# An antibody Fv against a Rhizobiaceae cupin

The starting Fv covered a helical stretch near the C-terminus of a cupin from Rhizobiaceae, along with the edge of a neighboring loop. This surface mixed exposed nonpolar side chains with acidic ones. All structures and outcomes here were computed, not measured, and real binding may differ.

Target sequence: MASESQSIVLGPDGGRRYDMGAIQAVFKADGPETQGRFSISEWWVEARHEGPGAHKHDDNDEIFYVIEGAASILVGDAWHQMAKGSICVIPRGTMHDFRNASTSRMGLLNVFVGGPFEEMMPAIVDWYCDNPAKRLD

Starting Fv: VH: EVQLQQSGAELVRAGSSVKMSCKASGYTFTDYNINWVKQRPGQGLEWIGYIKPENDKTKYNEKFKGKTTLTVDKSSSTAYMQLRSLTSEDSAVYFCARLYDDFIYRRLDYWGQGTTLTVSS VL: DIQMTQTTSSLSASLGDRVTISCRASQDVLKLLNWYQQKPDGTVSLLIYYSSTLASGVPSRFSGSGSGTDYSLTISNLEQEDIATYFCQQHYIKPSTFGGGTKLEIK

Modelled complex:
């Protein structure tokens, strides 16, 4: 029972891993560890692959930061090309997607604000079992 | 309009096999998975599995693996379910249903009328 | 597997009544829960998905609510055509599972 804030310190190999084929997620902070305030995850996408498809979250904002490679990120109706070190903040209710249109692996840091994203991961992994990520071209 | 037309009632002997059909119309057959659901009186509904018409990929509820084979014929827009080694426990109404696959917000939006299977001793 | 429980197997109500049908999941299904109507002739149709979103063509007297493990379907202003059995379904993880059904009759 945590009545006080708890520090989270992980090495690069730390976290809970989810394998969706061409897409992999590594959760560095889960909702229970942050008193339900946010979750933090990395999203790794192989070269030339689509992401989950356009979607939105009505109750949560998202932050994406490019930690490796280059990303294409849909925000609303427009795709943005984001080099390593780029950030976008996606307010709740905004349509978004990501994809790797490049020839090398892409890594994104995600902060899911206002709740535990990891609770959705069983459904997301289950969905990808039925719907493998598609290659671009 | 979307329709799933299932084959007629079957009366078969225990130990045999049966193959029933589900003909789709009113939409692009290869765009949607076809799911199958079993309904026994007093047992409610059980998800059997699905088939993706575009590539013949199947997934089965573990409970029905080995009992059931799902196939499709794209040229006739028809899905098939074969049940083997029939017992009285297989007596049920079997539905085919189309899966609307909106990321994780999945639902069975159109159902066939059901095929009644009666397995006799 | 996730167990879906509808403890009320049948219920009777009068035309014009407000009726609530309950469904409980054995674990959190994160609102990934659907409702289906099965008419006496056996035909099945989708009513609600994602706990509370009405399917196309469904009358607004139907509504769904709930989160976590507890969900409900409400029918306001009950009509004769609402005589049916109502099933909940979770689609959070495989195998997808259904409640045992609640049969609604008009007295």
């Amino acid at each position: 029972m945590a009545s006080e804030s708890q520090s989270i310190v992980l090495g690069p190999d730390g976290g809970r891993r989810y394998d969706m084929g061409a897409i992999q997620a590594v959760f560095k902070a889960d909702g229970p560890e942050t008193q339900g305030r946010f979750s933090i995850s990395e999203w790794w996408v192989e070269a030339r692959h689509e992401g989950p498809g356009a979607h939105k979250h009505d109750d949560n904002d998202e932050i994406f930061y490019v930690i490796e490679g280059a990303a294409s990120i849909l925000v609303g109706d427009a795709w943005h090309q984001m080099a390593k070190g780029s950030i976008c903040v996606i307010p709740r209710g905004t349509m978004h997607d990501f994809r790797n249109a490049s020839t090398s692996r892409m890594g994104l840091l995600n902060v899911f604000v206002g709740g535990p994203f990891e609770e959705m991961m069983p459904a997301i992994v289950d969905w990808y079992c039925d719907n493998p990520a598609k290659r671009l071209d | 309009e979307v329709q799933l037309q299932q084959s007629g009632a079957e009366l078969v002997r225990a130990g045999s096999s049966v193959k029933m059909s589900c003909k789709a119309s009113g939409y692009t057959f290869t765009d949607y998975n076809i799911n199958w659901v079993k309904q026994r009186p007093g047992q409610g509904l059980e998800w059997i599995g699905y088939i993706k018409p575009e590539n013949d990929k199947t997934k089965y509820n573990e409970k029905f693996k080995g009992k059931t084979t799902l196939t499709v014929d794209k040229s006739s827009s028809t899905a098939y379910m074969q049940l083997r080694s029939l017992t009285s426990e297989d007596s049920a109404v079997y539905f085919c249903a189309r899966l609307y696959d909106d990321f994780i917000y999945r639902r069975l939006d159109y159902w066939g009328q059901g095929t009644t299977l009666t397995v006799s001793s | 597997d996730i167990q879906m429980t509808q403890t009320t197997s049948s219920l009777s109500a009068s035309l014009g009544d407000r009726v609530t049908i309950s469904c409980r999941a054995s674990q959190d299904v994160l609102k990934l829960l659907n409702w289906y109507q099965q008419k006496p002739d056996g035909t099945v149709s989708l009513l609600i998905y994602y706990s509370s979103t009405l399917a196309s063509g469904v009358p607004s007297r139907f509504s769904g609510s709930g989160s976590g493990t507890d969900y409900s379907l409400t029918i306001s202003n009950l009509e004769q055509e609402d005589i049916a059995t109502y099933f909940c379904q979770q689609h959070y993880i495989k195998p997808s599972t259904f409640g045992g059904g609640t049969k609604l009759e008009i007295k």

Binder residues carry H: (heavy chain) or L: (light chain), and target residues have no prefix. Numbering is sequential along each chain rather than by an antibody scheme.

## Round 1: H:D101Y/L:L32Y/L:I93Y

In CDR-H3, H:D101 hydrogen-bonded to W127 and N131. L:L32 grazed A123, and L:I93 rested on P122. By the model, the swaps made binding less likely. The pose shifted: H:Y101 bonded to W127 and D130 but not N131, L:Y32 packed against A123, and L:Y93 lost contact. The added bulk may have fitted poorly.

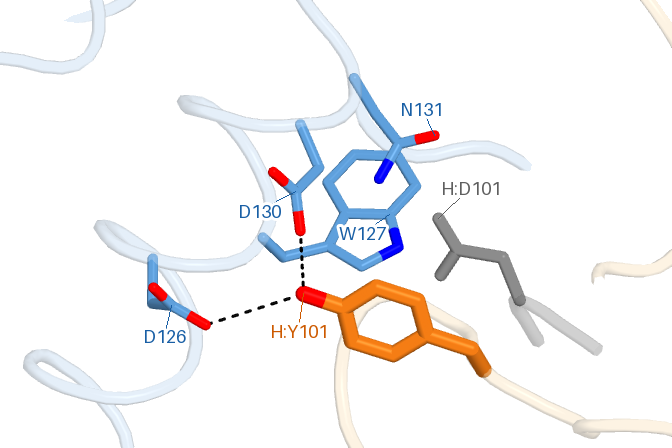
H:D101Y near D126, W127, D130 and N131, with the old side chain gray, the new one orange and target residues blue. These views use one predicted model apiece and draw its polar contacts as dashes; a bond that most other predictions lack is treated as absent in the text.

## Round 2: H:Y50N/H:D101T/H:R106I

Besides H:D101, this round changed H:Y50, which packed and hydrogen-bonded against D130, and H:R106, which lay on W127 and formed salt bridges with D126 and D130. The variant was predicted to be less likely to bind. H:N50 made no lasting contact, and H:T101 and H:I106 only brushed the target. Stripping polar partners from this acidic region probably contributed.

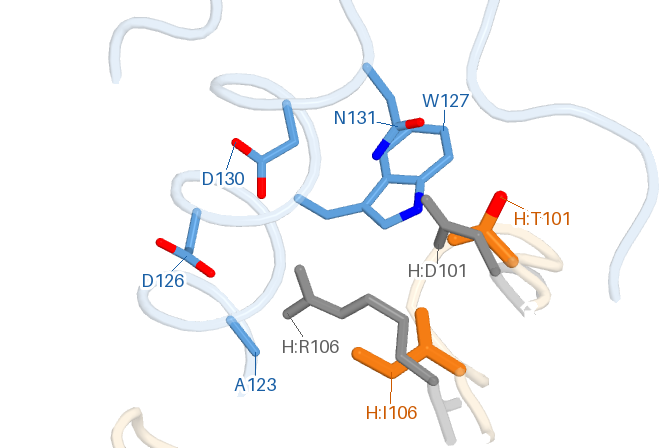
H:R106I and H:D101T with A123, D126, W127, D130 and N131.

## Round 3: H:D101Q/L:Y92K/L:I93G

H:D101 was swapped with two CDR-L3 residues: L:Y92, which covered P122 and A123 and bonded to the E119 backbone, and L:I93, which also touched P122. Binding became less likely in the model. In a shifted pose, H:Q101 held W127 but not N131, while L:K92 and L:G93 both lost the target. Uncovering the nonpolar P122 patch was a plausible cost.

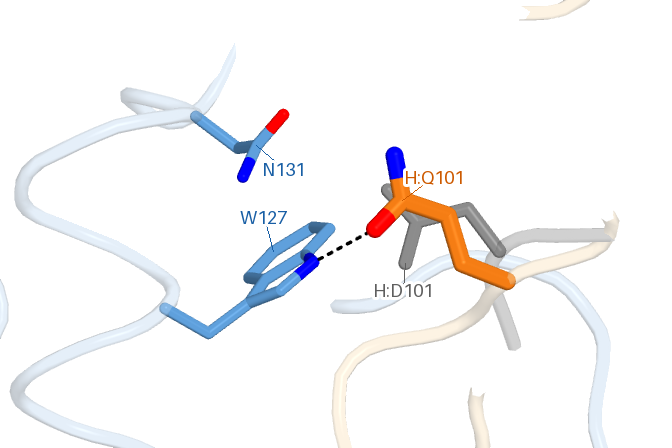
H:D101Q with W127 and N131, the old binder overlaid on the new pose.

## Round 4: H:I104L

H:I104 sat against A123, I124 and W127. With leucine, the design was about as likely to bind, by the model, and the swap was not kept. H:L104 packed against M120 and I124, apparently exchanging one set of nonpolar contacts for a comparable one.

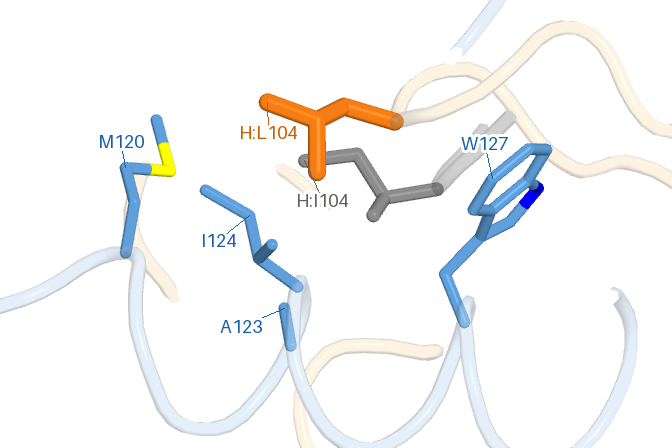
H:I104L among M120, A123, I124 and W127.

## Round 5: H:F103T

The H:F103 ring lay against P52, I124 and W127, and its backbone bonded to W127. The model rated this variant far less likely to bind. H:T103 still touched W127 and bonded to the P52 backbone, but both it and H:I104 lost I124. Threonine was probably too small and polar for this hydrophobic site.

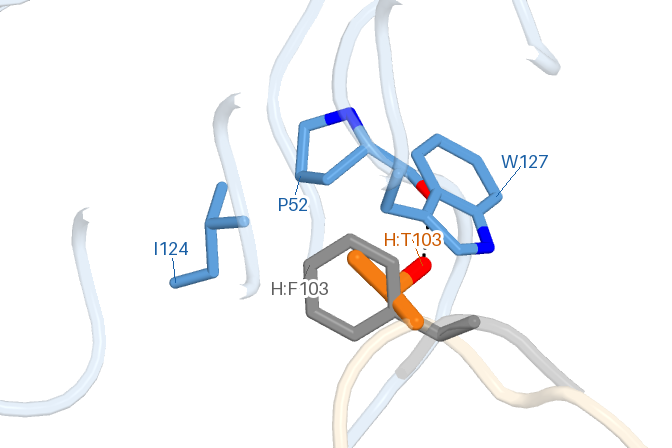
H:F103T with P52, I124 and W127.

## Round 6: H:L99K

H:L99, at the base of CDR-H3, had no stable contact with the target. Lysine made the Fv more likely to bind, by the model, and this became the best design so far. H:K99 made no stable contact either. However, backbone bonding to W127 passed from H:F103 to H:D101 and H:D102, while H:I104 left A123 and I124 and H:D101 came close to the like-charged D130. The contacts did not clearly explain the gain; the lysine may have reshaped the loop or offset nearby negative charge.

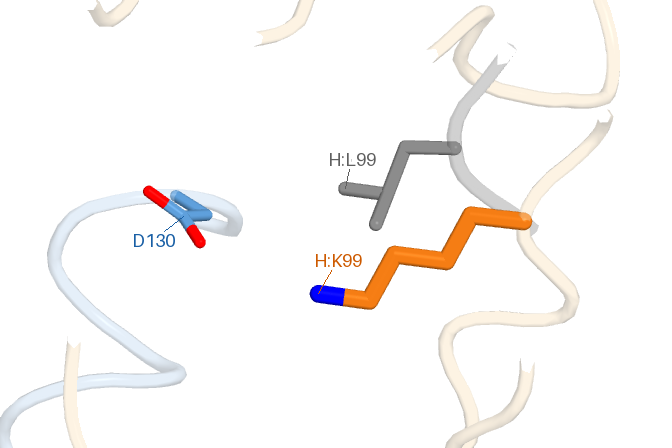
H:L99K shown with D130.

## Round 7: H:K52Y

In CDR-H2, H:K52 hydrogen-bonded to the D130 backbone. The tyrosine variant was predicted to be less likely to bind than the round 6 design. H:Y52 found no steady partner, and L:K94 lost backbone-mediated bonds with D126. A flexible, positive side chain seemed better suited to this acidic spot.

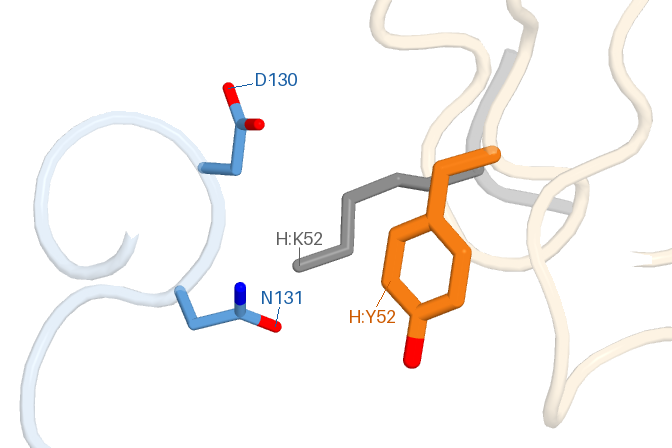
H:K52Y beside D130 and N131.

## Round 8: L:Y50R

In the best design so far, L:Y50 of CDR-L2 hydrogen-bonded to D59. Arginine left the Fv less likely to bind, by the model. L:R50 formed a salt bridge with D58, but L:K31 lost its bridge to D59, and L:K94 lost bonds with D126. The new ion pair apparently did not repay the disruption.

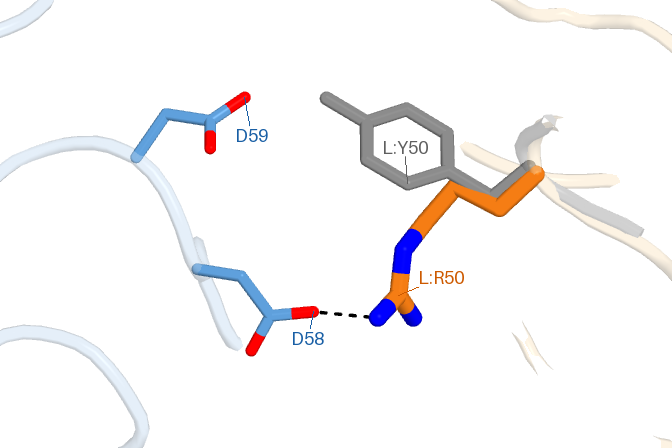
L:Y50R with D58 and D59.

## Round 9: H:Y105R/L:K31R/L:Y50V

All three residues faced one target loop: H:Y105 leaned on K56 and bonded to D58, while L:K31 and L:Y50 engaged D59. The model judged binding less likely after the swaps. L:R31 preserved the salt bridge, but H:R105 and L:V50 lost contact, probably loosening the hold on this loop.

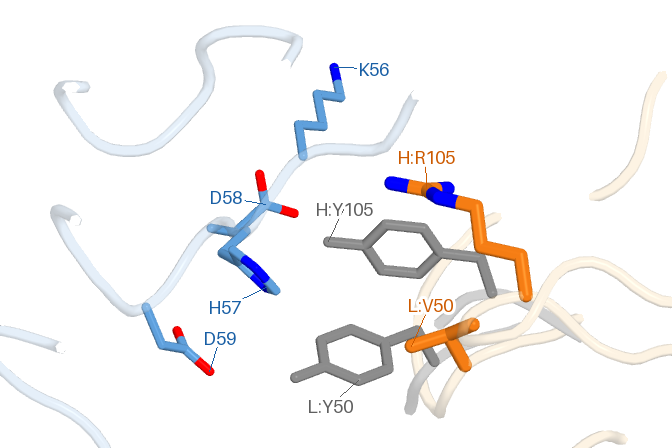
H:Y105R and L:Y50V along K56, H57, D58 and D59.

## Round 10: H:D101G/H:F103Y/L:L32Y

H:D101 bonded to W127 and N131, H:F103 now nestled among P52, H55, I124, W127 and Y128, and L:L32 touched M120. This combination was far less likely to bind, by the model. H:G101 barely reached W127, H:Y103 lost H55 and Y128, and L:Y32 moved to A123. Missing hydrogen bonds and a hydroxyl in a nonpolar site could both have contributed.

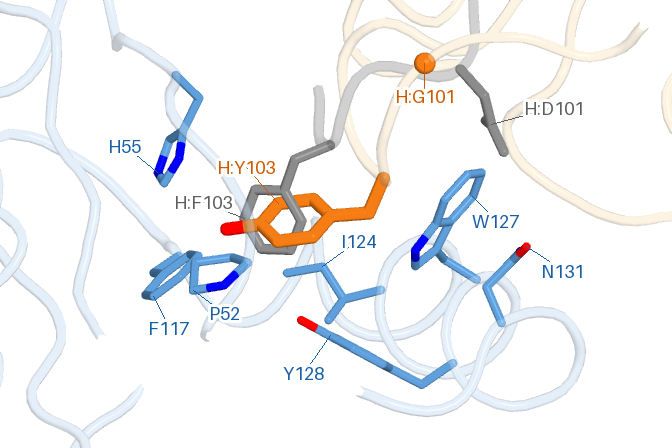
H:F103Y and H:D101G with P52, H55, F117, I124, W127, Y128 and N131.

## Round 11: H:F103I/L:L30A/L:I93V

H:F103 occupied the same site, L:L30 lay against E119 and M120, and L:I93 touched P122. The resulting Fv was predicted to be more likely to bind and became the best design so far. H:I103 retained all of phenylalanine's partners, L:A30 kept only E119, and L:V93 reached D126 as well as P122. Position 103 thus seemed to need nonpolar bulk rather than a ring, although no single swap could be credited.

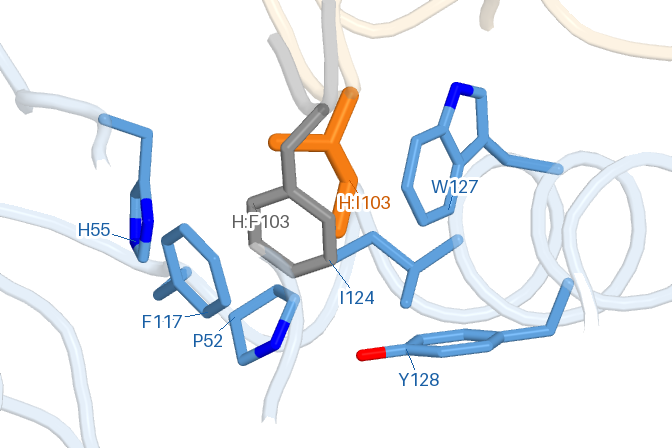
H:F103I among P52, H55, F117, I124, W127 and Y128.

## Round 12: H:D101N/H:I103G/L:K94R

H:D101 bonded to W127 and N131, H:I103 filled the hydrophobic site, and L:K94 formed salt bridges with D126 and D130. Binding became far less likely, by the model. No reliable pose emerged, so new contacts could not be assigned. Emptying the site at 103 was a plausible cause, consistent with round 5.

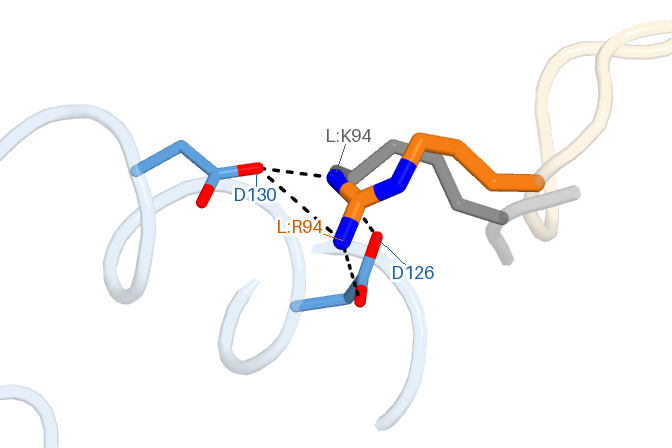
L:K94R with D126 and D130.

## Round 13: L:K31Y/L:L32R/L:Y92V

L:K31 paired with D59, L:L32 touched M120, and L:Y92 spanned E119, P122 and A123. The model found this variant far less likely to bind than the round 11 design. L:Y31 lost contact, L:R32 lay against M120 and A123, and L:V92 kept only A123. The lost salt bridge, a charge on a nonpolar patch and reduced cover of P122 may each have mattered.

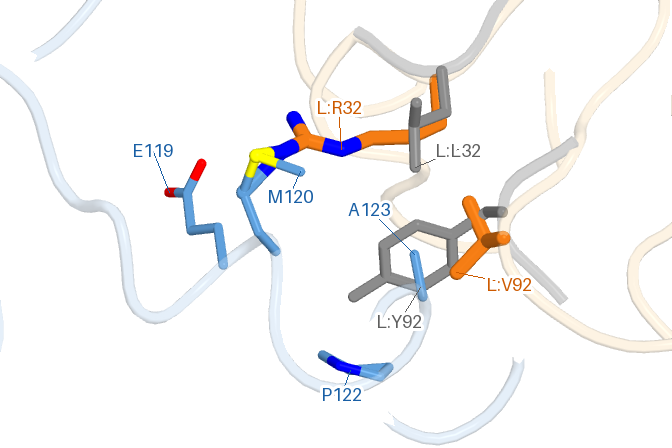
L:Y92V and L:L32R with E119, M120, P122 and A123.

## Round 14: L:Y92F

This swap removed only the hydroxyl of L:Y92, the residue that bonded to the E119 backbone and covered P122 and A123. The predicted likelihood of binding was essentially unchanged, and tyrosine was retained. L:F92 kept the packing without the hydrogen bond, suggesting that the ring was the useful part.

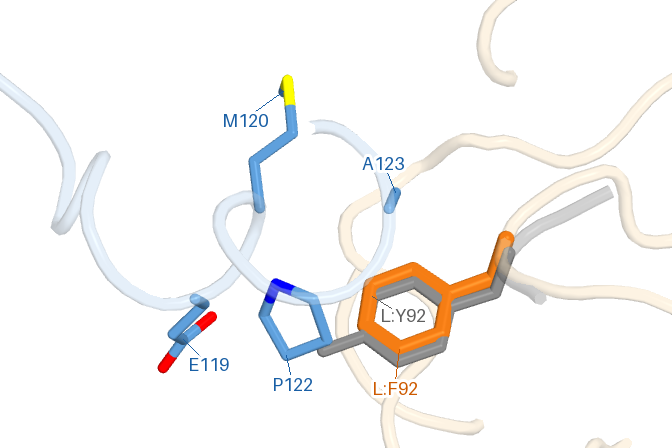
L:Y92F with E119, M120, P122 and A123.

## Round 15: H:D102E/H:Y105H/L:L32F

H:D102 only skimmed W127, H:Y105 hydrogen-bonded to D58, and L:L32 rested on M120. By the model, the variant was more likely to bind, and all three swaps were kept. H:E102 reached H55, H:H105 maintained a bond to D58, and L:F32 covered both M120 and A123. L:Y50 also gained packing against D58 and M120. Broader packing probably helped, but the individual effects were not separated.

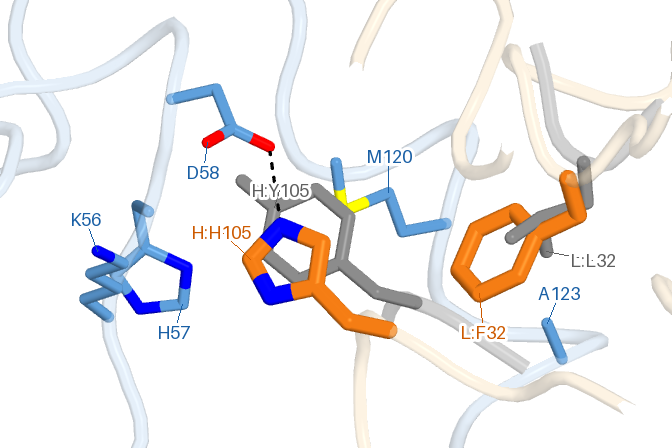
H:Y105H and L:L32F with K56, H57, D58, M120 and A123.

## The final design

The round 15 design was the best overall, carrying H:L99K/H:D102E/H:F103I/H:Y105H and L:L30A/L:L32F/L:I93V. It had a confidently predicted interface and was far more likely to bind than the starting Fv, by the model.

Final Fv: VH: EVQLQQSGAELVRAGSSVKMSCKASGYTFTDYNINWVKQRPGQGLEWIGYIKPENDKTKYNEKFKGKTTLTVDKSSSTAYMQLRSLTSEDSAVYFCARKYDEIIHRRLDYWGQGTTLTVSS VL: DIQMTQTTSSLSASLGDRVTISCRASQDVAKFLNWYQQKPDGTVSLLIYYSSTLASGVPSRFSGSGSGTDYSLTISNLEQEDIATYFCQQHYVKPSTFGGGTKLEIK

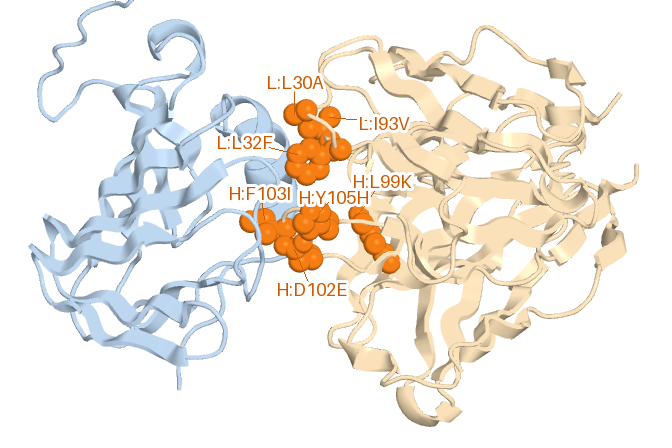
The final complex, with the target pale blue, the binder pale orange and side chains that differ from the start as orange spheres.

## What the predictions favored

The predictions favored a sizable nonpolar side chain, isoleucine or phenylalanine, at H:103, in the site formed by P52, H55, I124, W127 and Y128. Beside it, H:D101 bonded to W127 and N131. Every variant replacing that aspartate fared worse, though each carried other swaps. The M120/P122/A123 patch suited rings at L:32 and L:92 and an aliphatic residue at L:93.

The acidic rim favored positive charges and hydrogen-bond donors: H:Y50, H:K52 and L:K94 around D126 and D130, and H:H105, L:K31 and L:Y50 at D58 and D59. Lysine was also preferred to leucine at H:99, despite making no steady contact.

The predictions argued against a small or polar residue at H:103, tyrosine at H:52 and arginine at L:50. Less directly, they disfavored giving up the ring at L:92 or placing charges against the nonpolar patch.